Client: The target is TsaE, a tRNA threonylcarbamoyladenosine biosynthesis protein from Staphylococcus agnetis: MIKINNLDDLQQFAVKLTSLLTSGDVILLEGDLGAGKTTLSQMVGRALGVKRTINSPTFNIIKSYQGSQLAFHHMDCYRLEDSDEDLGFDEYFEDDAITMIEWSQFIEAYLPSHFLRLTIHVIDENTRTIDIDAAGVHFEQVKEALEHD

The starting design, our first reference, is a 93-residue minibinder: QESKERIKIKKEFFKEAIKEIKELEKELEEVEKKLAAGEDPDEAEDERFELKNDLKVARLLLEKLAKYLAKNTGNEKYYKEYLEVADSRDYRQ

Here is the predicted structure of the unmutated complex.
């Protein structure tokens, strides 16, 4: 469990997380609307060197950006709640990129077997906690590094 | 089972997808002009990368929405409209 007391704490978490990621990594973001999922995704994209404005993927579900070395794929699957449509997700997961997915439960059948899951819990207006679940050896090491600071 | 509410939502998404594709095509045309003129090439290349992915996803969504609506309403206008919007030299099969 990671405690986040303000946006600066979230920024520091995002930078540390990004430093631990490698090509092809998939991060699942869970939490209620307004928990900070999109803000965290924007911070990770910035840490990857994305220069363009990172906006919530509202209509398009999937937005892709070029970072300094890796591409950044930002997905919001909320719109897929009742359809479970395959939008070529495997192609994005196999890319030379980092992928962050909001509302991933709506594409459960397409998720890779290895991922990092971040669950953001709202405590109050300025305070969050982040629970980290890892699937795969690489992500277990990422989790340990994040939790032992 | 396809409820009336689900079909209504998909009709709205269909209209949004068409509008989005037309807007993205205009934006991509402007970025291609910048690249041809050598204006801000690194930024323009990043923008082209984003726009091409946006178009790819939007066209895929429109195709799926069109097929869903044609099937579930019996009205082939949705599939015909998809063909008119997505029918370019880049997407012809």

Where does it sit?

Consultant: Its second helix lies across the target's Ile62 to Gln66 strand, reaching Arg52, Leu87 and Glu91. Its first helix meets target Phe59 and Arg79. The structures and the changes in binding are all predictions, not measurements.

Client: Take Phe13 to Trp, Glu16 to Arg and Asn53 to His. Phe13 touches target Arg79, Glu16 pairs with it, and Asn53 meets target Ser64.

Consultant: Predicted binding is reduced. His53 keeps its partner and Trp13 adds target Phe59, but the salt bridge to Arg79 disappears, which may outweigh that gain.

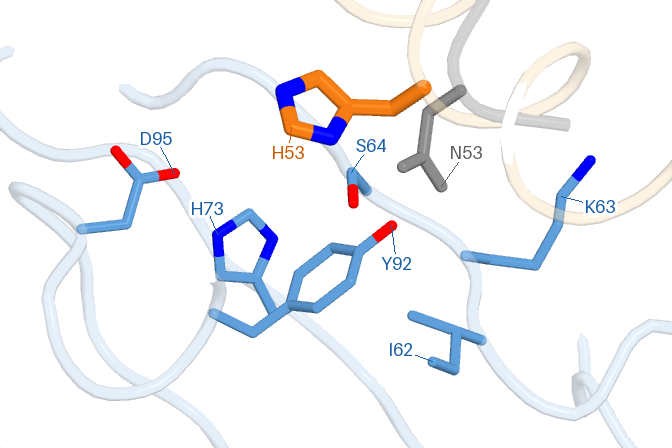
Asn53 to His, old side chain gray and new orange, with target Ile62, Ser64 and Tyr92 in blue. The close-ups each come from a single predicted structure, whose polar contacts are dashed; only those that persist from model to model count as bonds in the text.

Client: What about Phe13 to Tyr, Asp54 to Gln and Leu61 to Met? On the target, Phe13 touches Arg79, Asp54 pairs with Lys63, and Leu61 meets Ile61 and Leu87.

Consultant: Predicted binding falls sharply, and the binder cannot be placed reliably. Losing Asp54's charge is one plausible cause.

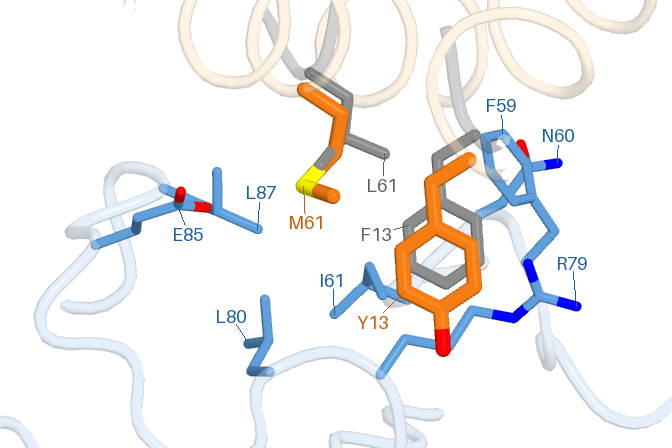
Leu61 to Met and Phe13 to Tyr, with target Ile61, Arg79 and Leu87.

Client: And Leu24 to Val, Asp54 to Glu and Val57 to Ala? Leu24 has no stable partner; the others meet target Lys63 and Ile62.

Consultant: This is predicted to diminish binding greatly, leaving no dependable structure. Glutamate keeps the charge, so its extra length or alanine's smaller surface may matter.

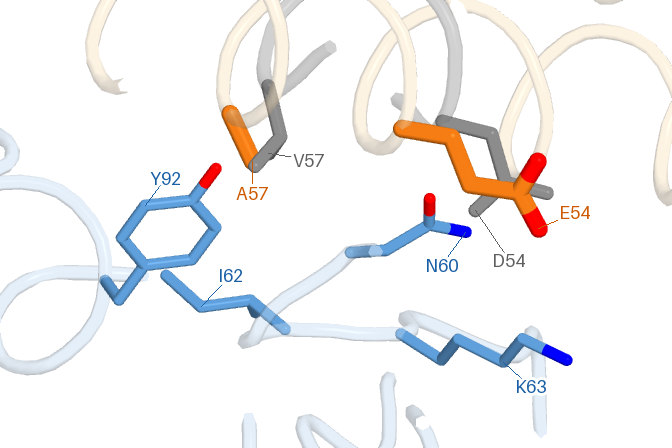
Asp54 to Glu and Val57 to Ala, with target Ile62 and Lys63.

Client: Phe13 to Leu, Phe49 to Leu and Glu50 to Asn? Their target partners are, respectively, Arg79, Ser64 through Gln66, and Arg52 with Tyr65.

Consultant: Predicted binding is much reduced, with the placement uncertain. The strand may need a broad ring against it, and Arg52 an opposite charge.

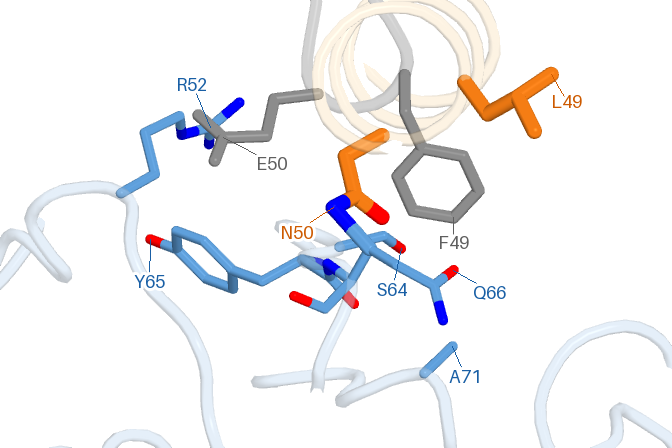
Glu50 to Asn and Phe49 to Leu, with target Arg52 and Tyr65.

Client: Glu20 to Lys, Glu50 to Leu and Asp54 to His? These acids meet target Phe59, Arg52 and Lys63.

Consultant: Predicted binding drops steeply, and no convincing complex emerges. Removing acids that face two positive target residues probably hurts.

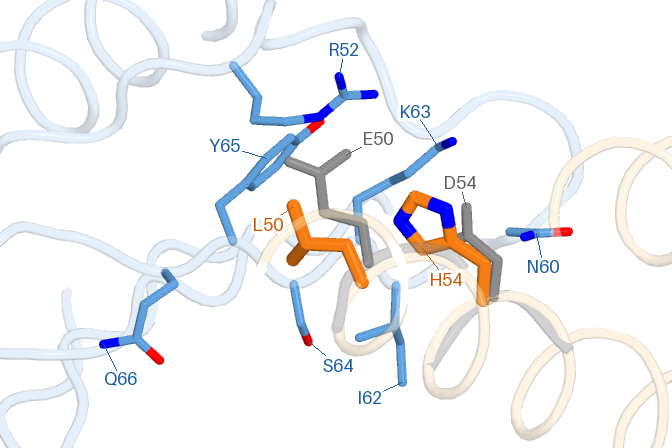
Asp54 to His and Glu50 to Leu on the reference pose, with target Arg52 and Lys63.

Client: Suppose Ala17, Asp54 and Val57 each go to Tyr. They touch target Phe59, Lys63 and Ile62.

Consultant: That greatly reduces predicted binding. The arrangement is unresolved, but three large rings could crowd the interface while sacrificing a salt bridge.

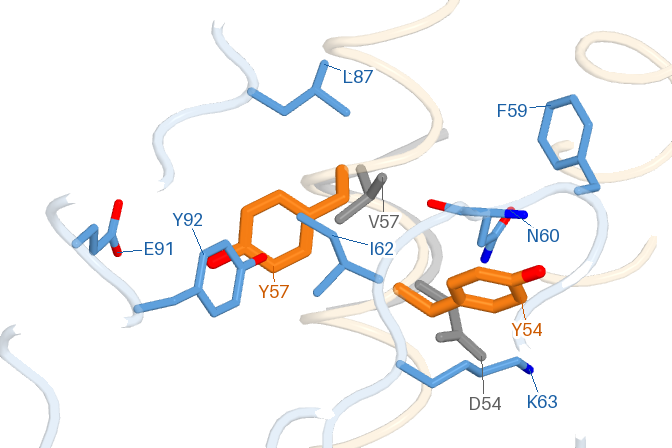
Val57 to Tyr and Asp54 to Tyr on the reference pose, with target Ile62 and Lys63.

Client: Glu20 to Val, Glu47 to Asp and Asn53 to Tyr? These contact target Phe59, Arg52 and Ser64.

Consultant: The variant is predicted to diminish binding severely and has no trustworthy placement. Aspartate may reach Arg52 poorly, or tyrosine may crowd the strand.

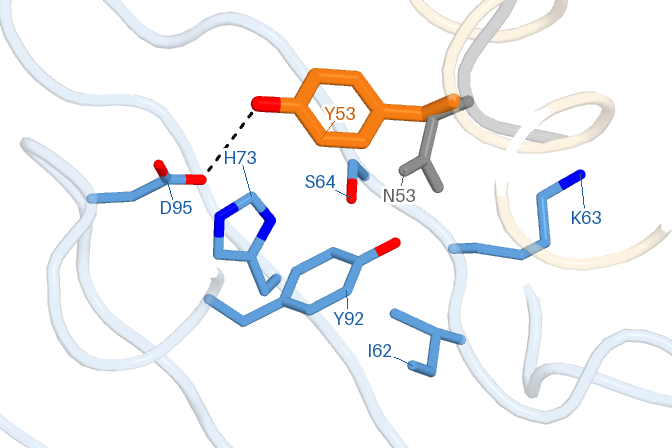
Asn53 to Tyr, with target Ile62, Ser64 and Tyr92.

Client: Lys10 to Gln and Leu61 to His? Lys10 grazes target Ser83, while Leu61 rests against target Ile61 and Leu87.

Consultant: Predicted binding is greatly reduced, without a clear bound structure. Polar histidine may suit that hydrophobic patch poorly.

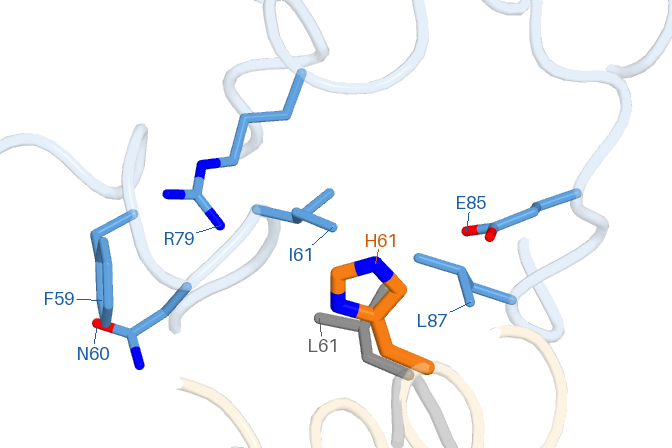
Leu61 to His, with target Ile61 and Leu87.

Client: Lys10 to Ala, Asp46 to Glu and Glu47 to Asp? Lys10 skims target Ser83, and both acids contact target Arg52.

Consultant: Predicted binding again falls far, and the position is uncertain. Both acids keep their charge, so reach may matter, though losing Lys10 could also contribute.

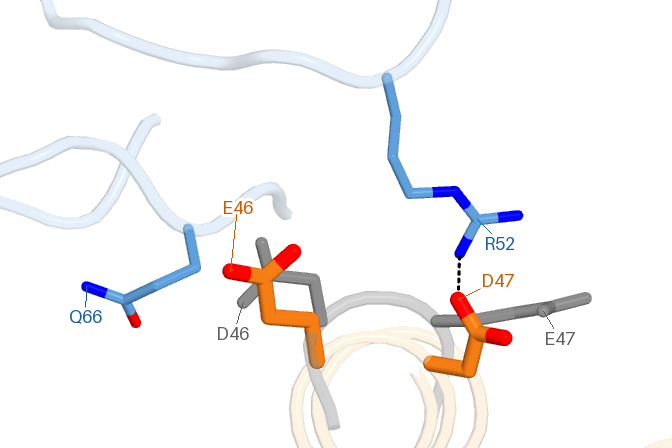
Glu47 to Asp and Asp46 to Glu, with target Arg52 and Gln66.

Client: Glu43 to Asp and Leu60 to Arg? Glu43 only brushes target Arg52, and Leu60 lies against target Leu87.

Consultant: Predicted binding is improved, making this the reference. Asp43 forms a salt bridge with Arg52. Arg60 keeps the Leu87 contact, hydrogen-bonds to its backbone and pairs with target Glu91. Either new charge pair could explain the gain.

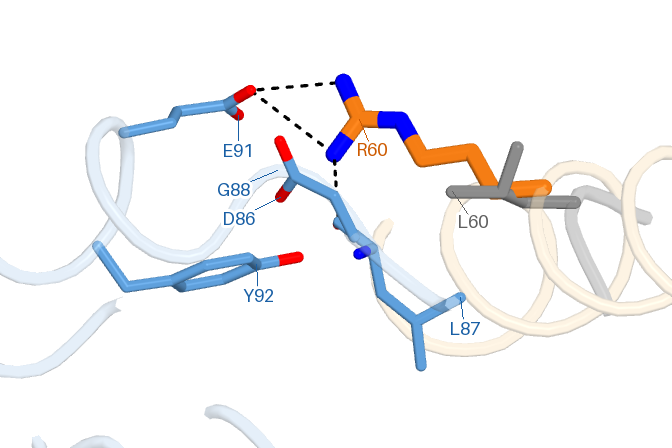
Leu60 to Arg, with target Leu87 and Glu91.

Client: From there, Phe13 to Asp, Glu50 to Gln and Leu61 to Arg? On the target, Phe13 now touches Phe59 and Arg79, Glu50 pairs with Arg52, and Leu61 meets Phe59 and Leu87.

Consultant: Together they are predicted to diminish binding strongly. Asp13 pairs with Arg79, but Gln50 loses Arg52. Arg61 hydrogen-bonds to Phe59's backbone yet sits near positive Arg79. The lost bridge and that repulsion are both suspects.

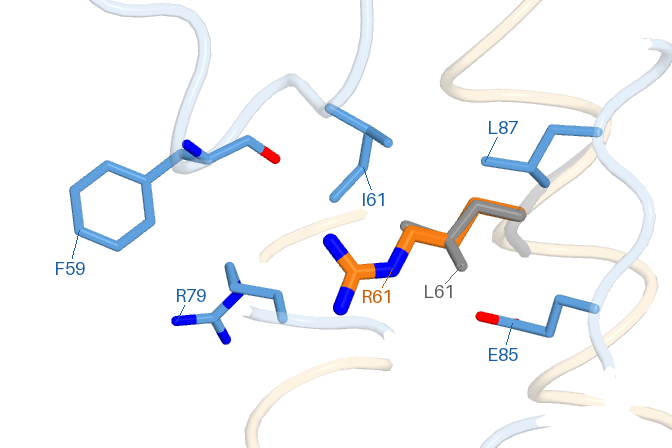
Leu61 to Arg, with target Phe59, Ile61 and Arg79.

Client: Leu61 to Arg, Lys64 to Asn and Leu65 to Phe? Leu61 touches target Phe59 and Leu87, Lys64 grazes target Asp86, and Leu65 lacks a stable partner.

Consultant: This is predicted to boost binding and becomes the reference. Arg61 lies against target Ile61 and Leu87 and pairs with target Glu85, which Asn64 and Phe65 also touch. The first helix loses Phe59. Arginine's value here may depend on which charge it ends up beside.

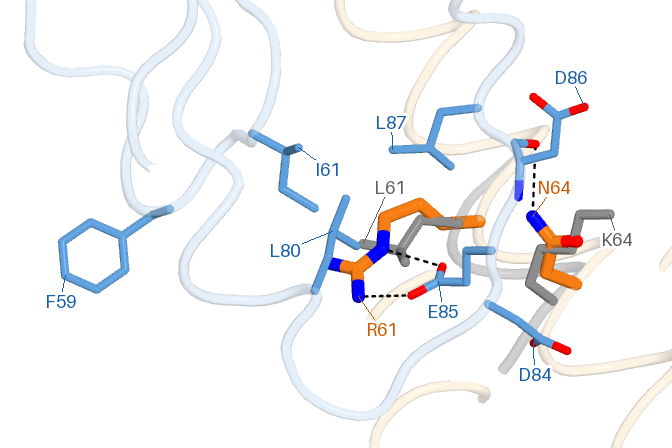
Leu61 to Arg and Lys64 to Asn, with target Glu85 and Leu87.

Client: Glu50 to Gln and Arg61 to Asn? They form salt bridges with target Arg52 and Glu85.

Consultant: Predicted binding is sharply reduced, with no reliable placement, probably because neutral amides cannot replace those two bridges.

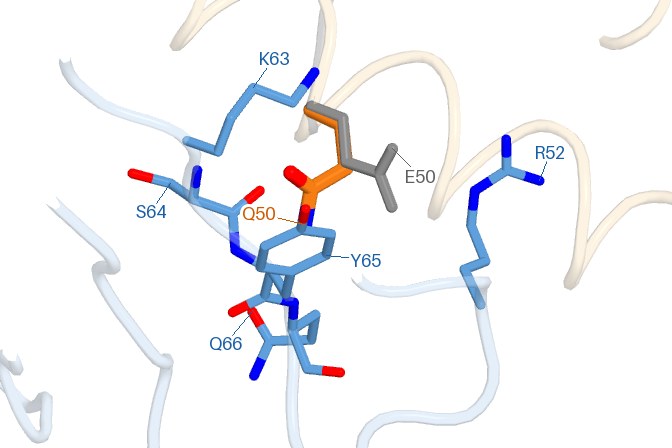
Glu50 to Gln on the reference pose, with target Arg52 and Tyr65.

Client: Arg6 to Gly, Phe49 to Ser and Asn64 to Ala? On the target, Arg6 brushes Asp82, Phe49 covers Ser64 through Gln66 and Ala71, and Asn64 touches Glu85.

Consultant: A large reduction in predicted binding follows, and the complex is unresolved. Losing the ring is a likely cause, though glycine could also loosen the first helix.

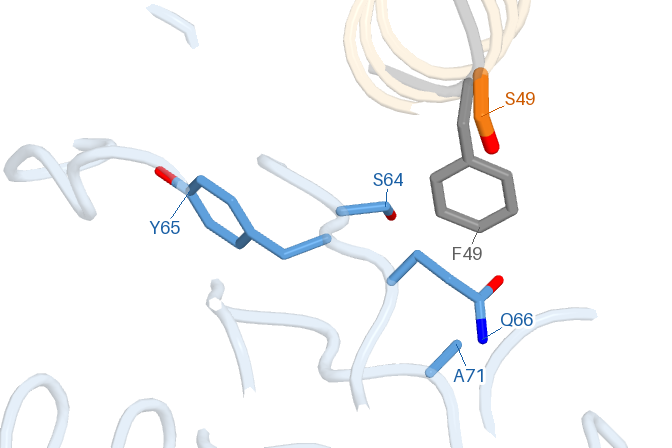
Phe49 to Ser on the reference pose, with target Tyr65, Gln66 and Ala71.

Client: Lys8 to Ala, Phe13 to Asp and Ala58 to Leu? None consistently touches the target in this reference.

Consultant: Predicted binding improves, and the reference takes all three replacements. Leu58 reaches target Phe59 and Asn60, and binder Asp13, Glu16, Ala17 and Phe65 also gather around Phe59. Ala8 makes no lasting contact. Enclosing that ring plausibly outweighs the hydrogen bonds that binder Asn53 loses.

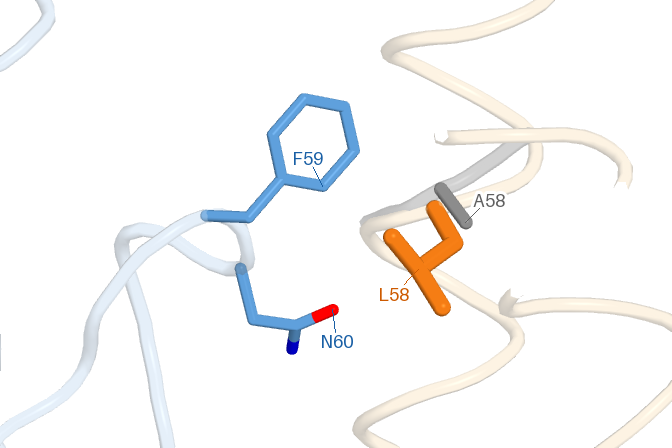
Ala58 to Leu, with target Phe59 and Asn60.

Client: Glu16 to Ile, Glu50 to Gln and Ala70 to Leu? Glu16 touches target Phe59, Glu50 pairs with target Arg52, and Ala70 has no regular partner.

Consultant: Predicted binding is essentially unchanged, so the reference stays. Ile16 keeps Phe59, and Gln50 hydrogen-bonds to Arg52. The charge at position 50 thus seems dispensable here, suggesting that the earlier Gln50 variants suffered at least partly from their other replacements.

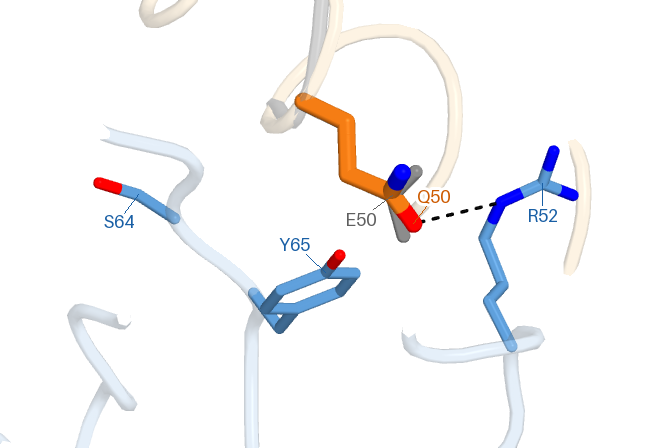
Glu50 to Gln, with target Arg52 and Tyr65.

Client: Asp54 to Thr and Arg61 to Ile? Asp54 bonds with target Asn60 and Lys63, and Arg61 with target Glu85 and Phe59's backbone.

Consultant: The pair is predicted to diminish binding greatly. Thr54 hardly reaches its partners, and the new isoleucine keeps only packing against target Ile61 and Leu87. Binder Arg60 also loses its bridge to target Glu91. Packing alone apparently cannot replace these polar links.

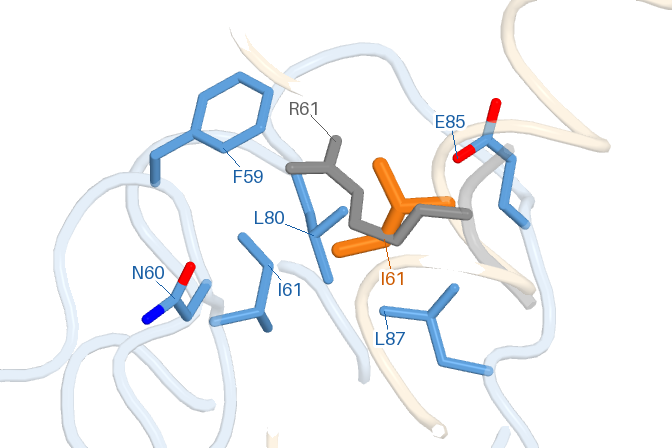
Arg61 to Ile, with target Ile61, Glu85 and Leu87.

Client: Which design comes out best?

Consultant: The current reference, with predicted binding much improved over the start: QESKERIAIKKEDFKEAIKEIKELEKELEEVEKKLAAGEDPDDAEDERFELKNDLKVLRRRLENFAKYLAKNTGNEKYYKEYLEVADSRDYRQ

It carries Lys8 to Ala, Phe13 to Asp, Glu43 to Asp, Ala58 to Leu, Leu60 to Arg, Leu61 to Arg, Lys64 to Asn and Leu65 to Phe.

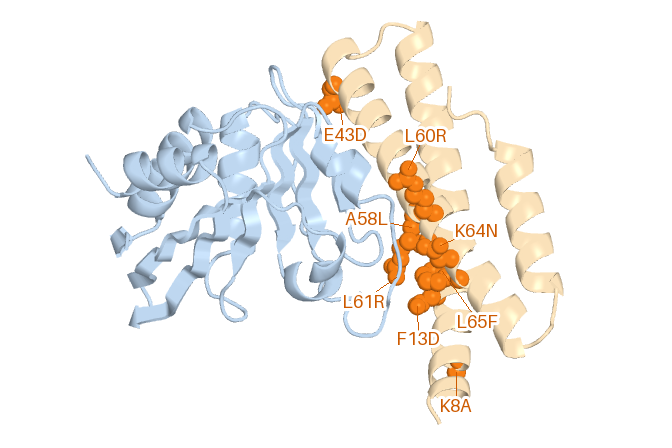
The final complex, target pale blue and binder pale orange, with side chains that differ from the start as orange spheres.

Client: What does this target want from a binder?

Consultant: The predictions favor a second helix with matched charges: acids at 43, 46 and 47 around target Arg52, glutamate or possibly glutamine at 50, and Asp54 facing target Lys63. Further along, they favor arginines at 60 and 61, which lie against target Leu87 while pairing with target Glu91 and Glu85. For packing, they favor binder Phe49 and Val57 on the strand, and Leu58 and Phe65 against target Phe59.

They disfavor replacing Asp54, shrinking Phe49 or neutralizing Arg61. Every variant combines replacements, so these preferences for individual positions remain inferences.